# Designing a minibinder for Cmr5

The target is the CRISPR type III-B/RAMP module-associated protein Cmr5 from Caldiarchaeum subterraneum.

Target sequence: MSVKPAGGSQEQDLDKMVLDYAVKIGTTARRENVEKSQMEQLISSLEAYPHHVLCLPVAAAYARRQSTRGHLGRDTSRLVAEAMRELYRLNQDRNRGRVLLGLAKWVYEASDGLRISQTVNSFEEFLQLLAGSGGR

Starting binder: SSDEELELYSDEKARKKARRGLYLLINYYTDYMSKKLGWNKEERKELRRDLEEIVDDFFEAVEEKVKEEEEEEDS

Predicted starting complex, target first:
């Protein structure tokens, strides 16, 4: 019996996982008052290590280190590290990590206008939060 | 205290950047949905337009609050 392609039918789930992690990270970073420049440095940390796959666990370690140094909040760094390790576990590479963290930065920027009092776990929840704030 | 002035309420460049970022997030989401559900281009465009309206309404409300606060400070 040949090995079933574990990821072939799961590419849609990967895209949703990326989007949801981006929401979790961006809104958590806003709630923890992470500075804009630190969000940018997360992306740069992913680019700093030359190996296109191993850059993922290196970025996870960077996020943990930045929390220890007080530059990232504890929950933000945990979520970044989790996201990078999940991509690595799923045989993803720098491109997917770059997309995830880029989307997270945009969520972070958009969250500035929101009063986020609880965890936002999905893009749909984030859209509802925007709709509730902007409409009524 | 975390009663600091929000950047979106004081910095028009920040509002513009955040708005653009939300449009890009919506584009990513609608691409995901169209692949998942087998939607054609028109169905994807309708969803994108509907979601962008949420963003537009949000920023219109932010701008109204900025105007109201300016009027209160002047009185």
């Amino acid at each position: 019996m040949s090995v079933k392609p574990a990821g072939g039918s799961q590419e849609q789930d990967l895209d949703k996982m990326v989007l949801d992690y981006a929401v979790k990270i961006g809104t958590t970073a806003r709630r923890e008052n992470v500075e804009k420049s630190q969000m940018e440095q997360l992306i740069s940390s992913l680019e700093a290590y030359p190996h296109h796959v191993l850059c993922l666990p290196v970025a996870a370690a960077y996020a943990r280190r930045q929390s220890t140094r007080g530059h990232l909040g504890r929950d933000t760094s945990r979520l970044v590290a989790e996201a990078m390790r999940e991509l690595y576990r799923l045989n993803q590479d720098r491109n997917r990590g770059r997309v995830l963290l880029g989307l997270a930065k945009w969520v972070y920027e958009a969250s500035d206008g929101l009063r986020i009092s609880q965890t936002v776990n999905s893009f749909e929840e984030f859209l509802q939060l925007l709709a509730g704030s902007g409409g009524r | 205290s975390s009663d600091e002035e929000l950047e979106l309420y004081s910095d028009e460049k920040a509002r513009k950047k955040a708005r653009r970022g939300l449009y890009l997030l919506i584009n990513y989401y609608t691409d995901y949905m169209s692949k998942k559900l087998g939607w054609n281009k028109e169905e994807r465009k309708e969803l994108r337009r509907d979601l962008e309206e949420i963003v537009d309404d949000f920023f219109e409300a932010v701008e109204e609050k900025v105007k109201e606060e300016e009027e209160e400070e002047d009185s």

All structures and binding effects here are computed predictions, not experimental measurements.

## Candidate 1

With the starting binder as the reference, what does K17->W + G21->L + Y32->Q + L51->I do?

Result: Predicted affinity falls sharply, with no reliable pose. Tryptophan cannot keep binder K17's salt bridge to target E109, and leucine may crowd target W106, which glycine only brushes.

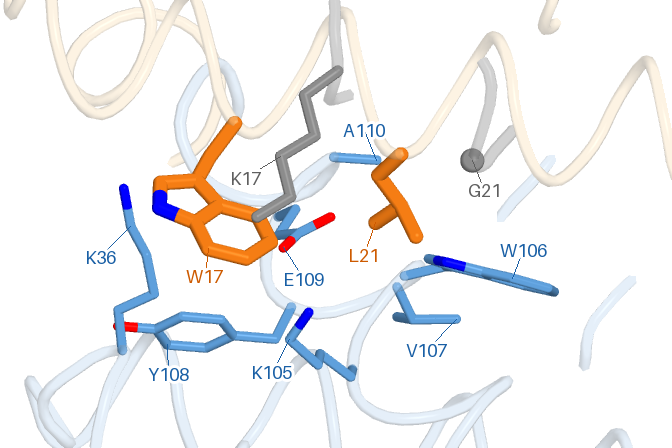
K17->W and G21->L overlaid on the reference pose near target W106 and E109, with old side chains gray, new ones orange and target residues blue. Here and below, any dashes link polar atoms that lie close in one sampled model; the discussion ignores those that don't recur across predictions.

## Candidate 2

How does E7->K + K17->H + A18->Y + I54->V fare?

Result: It is predicted to bind much more weakly, and its placement is uncertain. Tyrosine may not fit where alanine meets target A110, while valine offers target L130 and A131 less surface.

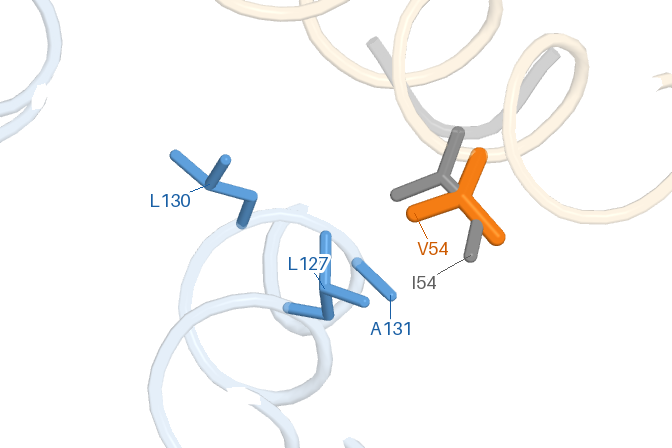
I54->V beside target L127, L130 and A131.

## Candidate 3

What follows from L6->H + A18->M + D57->H?

Result: Predicted affinity drops steeply, and no clear pose emerges. Binder position 18 again grows against target A110, and polar histidine replaces the leucine resting on target G113. Either could matter.

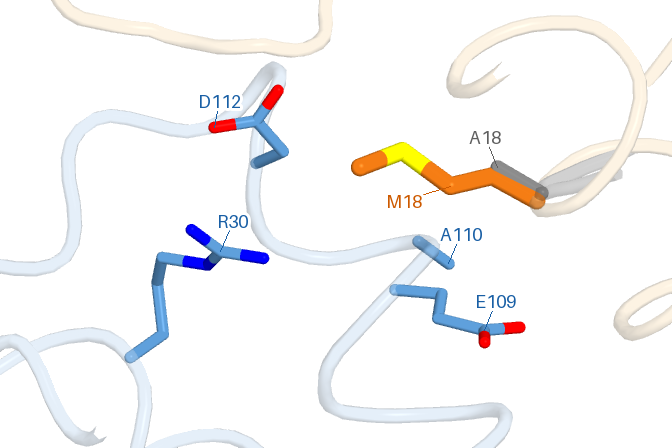
A18->M overlaid on the reference pose near target E109, A110 and D112.

## Candidate 4

What about exchanging hydrophobic residues, with L8->M + L22->F + Y28->L + F58->L?

Result: Much weaker binding is predicted, without a trustworthy pose. In the reference, binder Y28 covers target L19, V99 and L103, and F58 covers target L114 and L130. Leucines may not replace those broad rings.

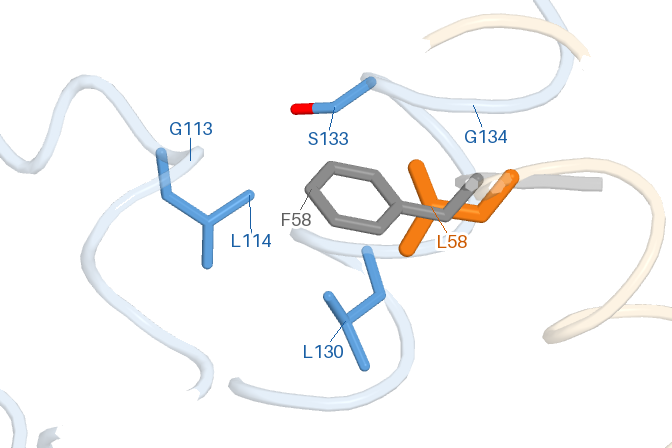
F58->L overlaid on the reference pose near target L114 and L130.

## Candidate 5

Where does E7->Q + A18->D + Y32->A lead?

Result: Predicted affinity falls, and the pose is unresolved. Glutamine removes a like charge near target D112, but aspartate adds one at the nonpolar contact with target A110. Alanine also gives up the ring lying on target Q12 and K16.

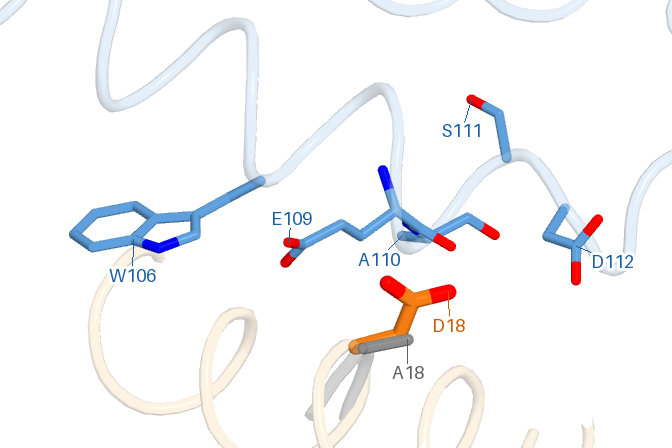
A18->D overlaid on the reference pose near target E109, A110 and D112.

## Candidate 6

What is the effect of L25->M + I26->Y + Y32->W + D57->L?

Result: The candidate is predicted to bind far more weakly, with no dependable placement. Binder L25 sits among target L103, W106, V107 and F123. Flexible methionine, with a bulkier neighbor, may fill that hydrophobic site less well.

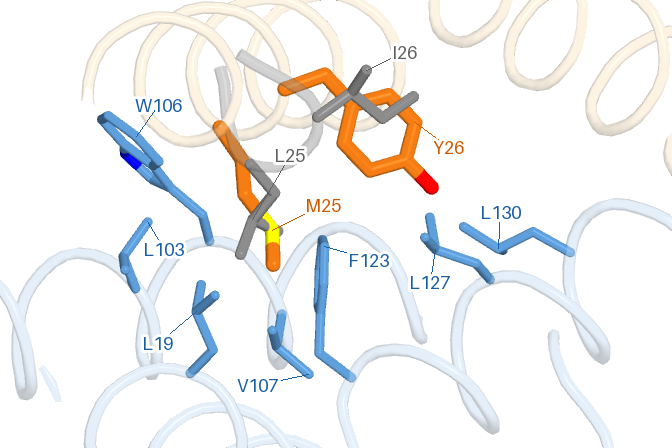
L25->M and I26->Y near target W106, V107 and F123.

## Candidate 7

How does the binder respond to E7->R + L25->W + Y29->H + Y32->E?

Result: Predicted affinity falls a long way, leaving the pose in doubt. Tryptophan may overfill the L25 site. Shorter histidine may lose binder Y29's hydrogen bond to target E124 and its packing on L19 and F123.

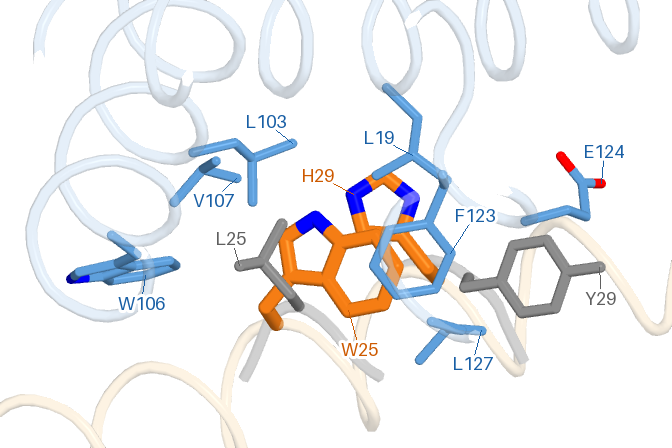
L25->W and Y29->H overlaid on the reference pose near target W106, F123 and E124.

## Candidate 8

What happens with S2->D + L22->V + F58->L?

Result: Binding is predicted to weaken, and the model cannot place the binder with confidence. Binder L22 and F58 both rest on target L130, so shrinking them together plausibly leaves a gap. Binder S2 has no stable contact to lose.

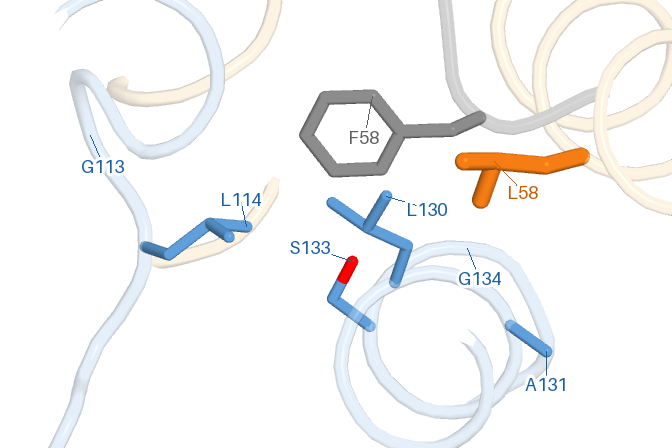
F58->L beside target G113, L114 and L130.

## Candidate 9

What does S1->D + E5->D + K17->E change?

Result: It is predicted to bind much more tightly and becomes the reference. Binder position 17 trades its salt bridge with target E109 for one with target K36, escaping the like charge of K105 but now meeting that of E109.

Binder D5 gains a backbone hydrogen bond with target R115, and the unchanged Y9 engages target A110, D112 and G113. Binder L8 loses its packing on G113, and D1 makes no lasting contact. Better anchoring near the N-terminus may matter as much as the charge reversal.

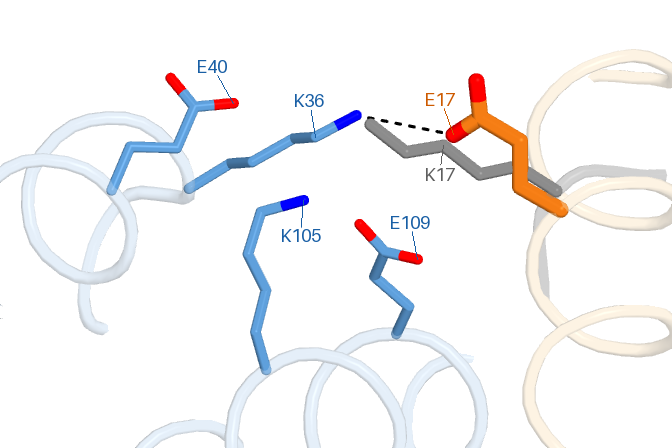
K17->E among target K36, K105 and E109.

## Candidate 10

Against this reference, how does E4->Q + E17->Y + Y32->Q + I54->Y compare?

Result: Predicted affinity is far lower, and no convincing pose is found. Tyrosine at 17 cannot form the salt bridge to target K36, and at 54 it may crowd target L130 and A131.

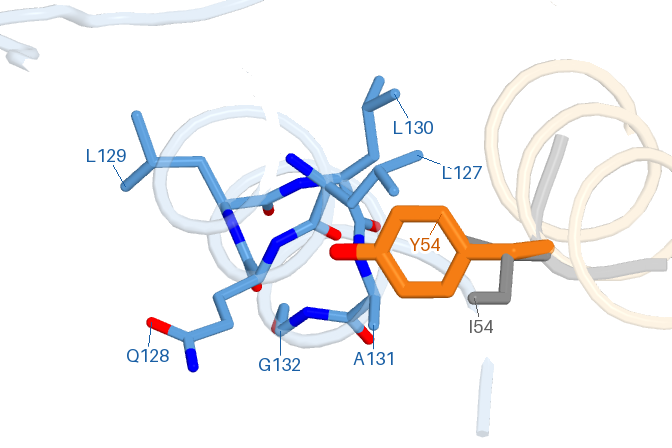
I54->Y overlaid on the reference pose near target L130 and A131.

## Candidate 11

What comes of S2->D + D3->N + E4->L + G21->A?

Result: Predicted affinity rises, and all four substitutions enter the reference. Binder A21 packs on target W106 and A110, where glycine scarcely reaches. A methyl group plausibly fills that space, and alanine also favors a helix. Binder N3 gains a backbone hydrogen bond with target R115, while D2 and L4 make only glancing contacts.

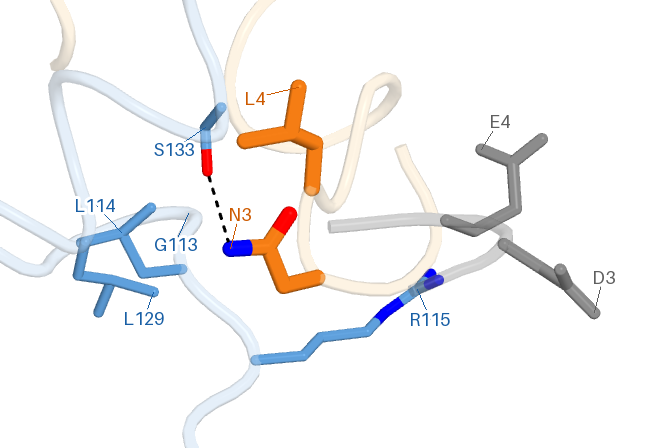
E4->L and D3->N near target L114 and R115, with the old binder overlaid on the new pose.

## Candidate 12

What should we expect from L22->F + E53->R + F59->L?

Result: It is predicted to bind much more weakly. Binder F22 keeps target A110 and L130 and adds F126, while positions 53 and 59 stay clear of the target. These contacts do not explain the loss.

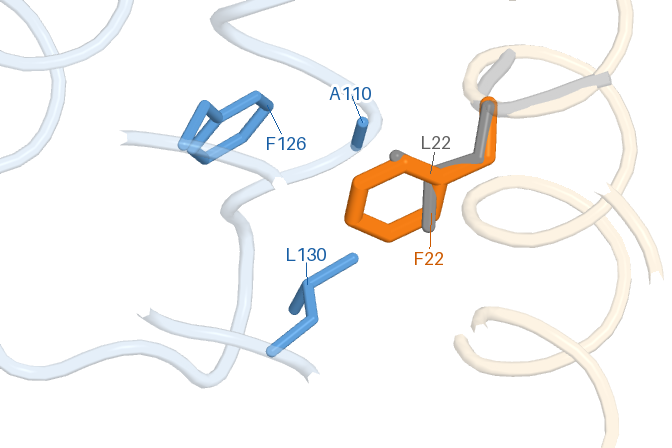
L22->F beside target A110, F126 and L130.

## Candidate 13

How does L4->H + A21->F + K35->Q turn out?

Result: Predicted affinity falls markedly. Binder F21 keeps target W106 but exchanges A110 for E109, suggesting a ring too large for alanine's niche. Binder H4 retains only a light touch on target R115. Binder Q35 gains a hydrogen bond and packing at target Q12, apparently too little to compensate.

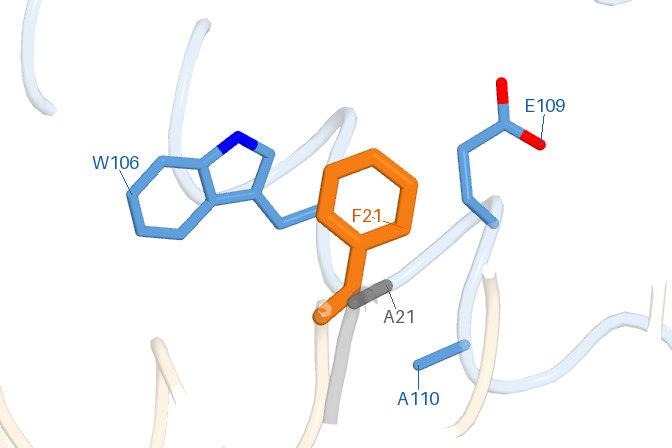
A21->F beside target W106, E109 and A110.

## Candidate 14

What does L22->F + L25->H + D57->Y bring?

Result: Far weaker binding is predicted, with no credible pose. Histidine puts polar atoms where binder L25 meets target L103, W106, V107 and F123, a likely cost, though the substitution is not tested alone.

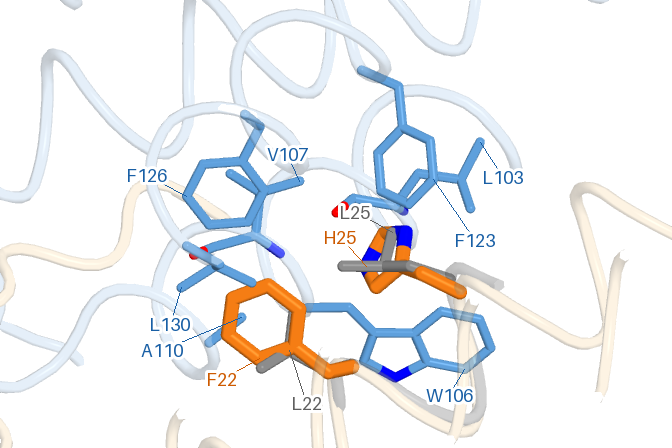
L25->H and L22->F overlaid on the reference pose near target W106, F123 and F126.

## Candidate 15

And L8->K + A21->F + L24->Y + Y29->N?

Result: Predicted affinity drops substantially, and the binder's position is unsettled. Two rings now compete for room at target W106, while asparagine is probably too short to reproduce binder Y29's contacts with target L19, F123 and E124.

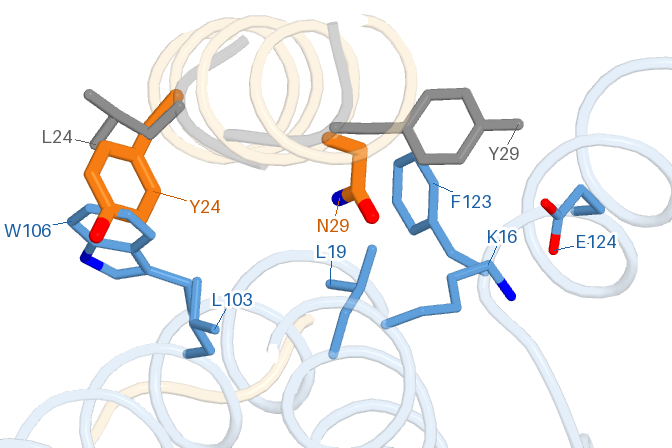
Y29->N and L24->Y overlaid on the reference pose near target W106, F123 and E124.

## Candidate 16

What is the outcome of L22->F + K35->V + L51->M + A61->S?

Result: The binder is predicted to bind far more weakly. F22 again adds target F126 and M51 keeps target L127, but the pose shifts. Binder S61 loses target G134, D5 its salt bridge to target R115, Y28 its hydrogen bond to target D15, and Y32 its packing on target K16. Extra bulk at 22 may contribute to the displacement.

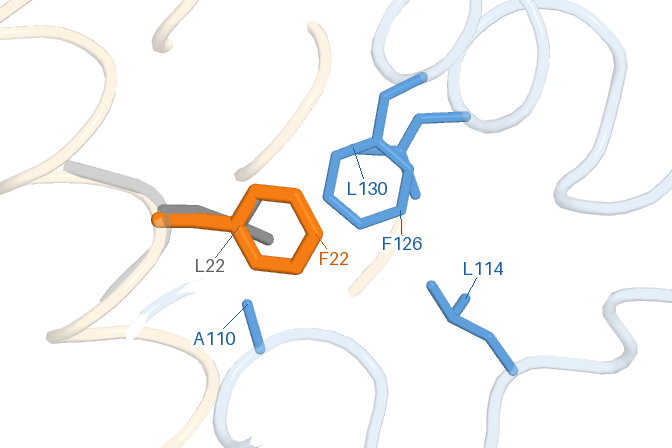
L22->F among target A110, L114, F126 and L130.

## Candidate 17

How does D2->E + L4->A + L24->M + Y29->W perform?

Result: Predicted affinity falls heavily. Binder W29 preserves the packing but, lacking tyrosine's hydroxyl, loses the hydrogen bond to target E124. Binder Y28 loses its bond to the target D15 backbone. These losses may outweigh new contacts from binder E2 to target S117 and from A4 to target I116 and L129.

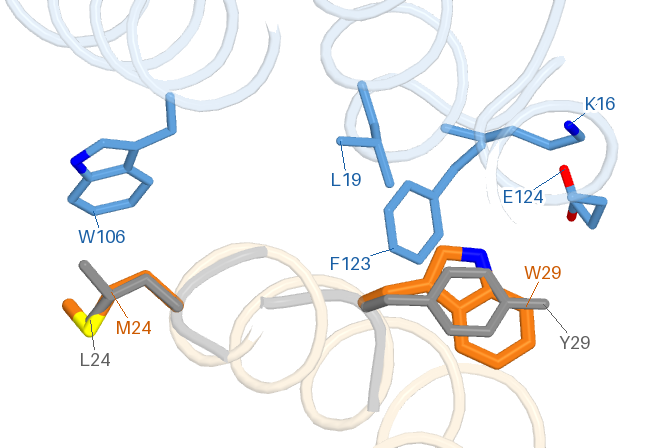
Y29->W and L24->M near target W106, F123 and E124.

## Candidate 18

What does D2->Y + N3->H + Y9->M + A14->I do?

Result: It is predicted to bind more tightly and becomes the reference. Where aspartate only grazes target R115, binder Y2 packs on target L114, I116, L129, G134 and G135 and hydrogen-bonds to the G135 backbone. An aromatic ring plausibly suits this largely nonpolar patch.

Binder H3 keeps the backbone bond with target R115 and adds packing on R115 and R136. Binder M9 moves from target D112 and G113 to G113 and L114, while I14 settles against D112. Binder F58 loses target S133. No single substitution can take the credit.

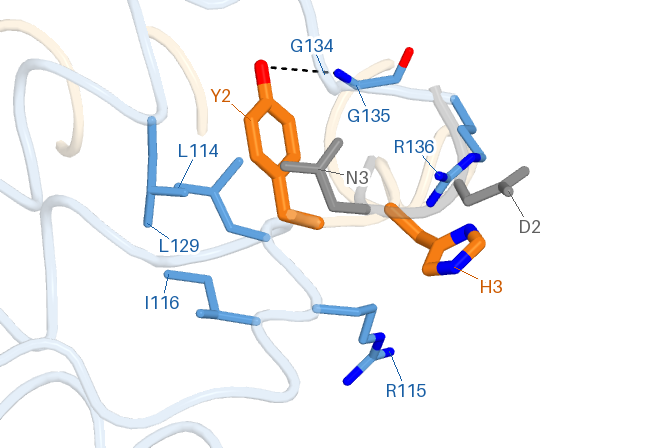
D2->Y and N3->H near target L114, R115, I116 and R136, with the old binder overlaid on the new pose.

## What Cmr5 wants from a binder

Candidate 18, which builds on candidates 9 and 11, is the best design overall. It has a confidently modelled interface and is predicted to bind much more tightly than the starting binder.

Final binder: DYHLDLELMSDEKIRKEARRALYLLINYYTDYMSKKLGWNKEERKELRRDLEEIVDDFFEAVEEKVKEEEEEEDS

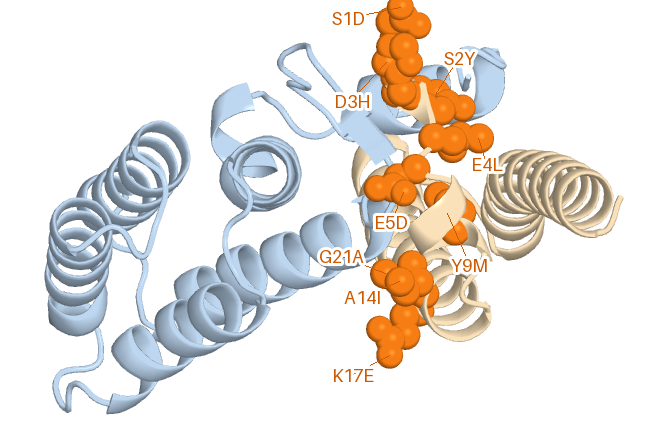
The final complex, with the target pale blue, the binder pale orange and side chains that differ from the start as orange spheres.

Because substitutions come in groups, preferences at single positions are inferences. On the binder's second helix, the predictions favor small residues at 18 and 21, against target A110, and leucines at 22, 24 and 25, over the hydrophobic surface around target W106, F123 and L130. Tyrosines suit 28, 29 and 32, with the first two adding hydrogen bonds to target D15 and E124. On the third helix, hydrophobic L51, I54 and F58 cover target L127, L130 and L114.

The predicted gains come mostly with changes toward the binder's N-terminus: backbone pairing with the target strand at R115, an aromatic residue at 2, aspartates at 1 and 5 facing target R136 and R115, nonpolar residues at 9 and 14, and glutamate at 17.

The predictions disfavor combinations that enlarge binder positions 18 or 22, go beyond alanine at 21, shrink F58, or replace L25, Y29 or Y32. Additional contacts alone do not ensure higher predicted affinity.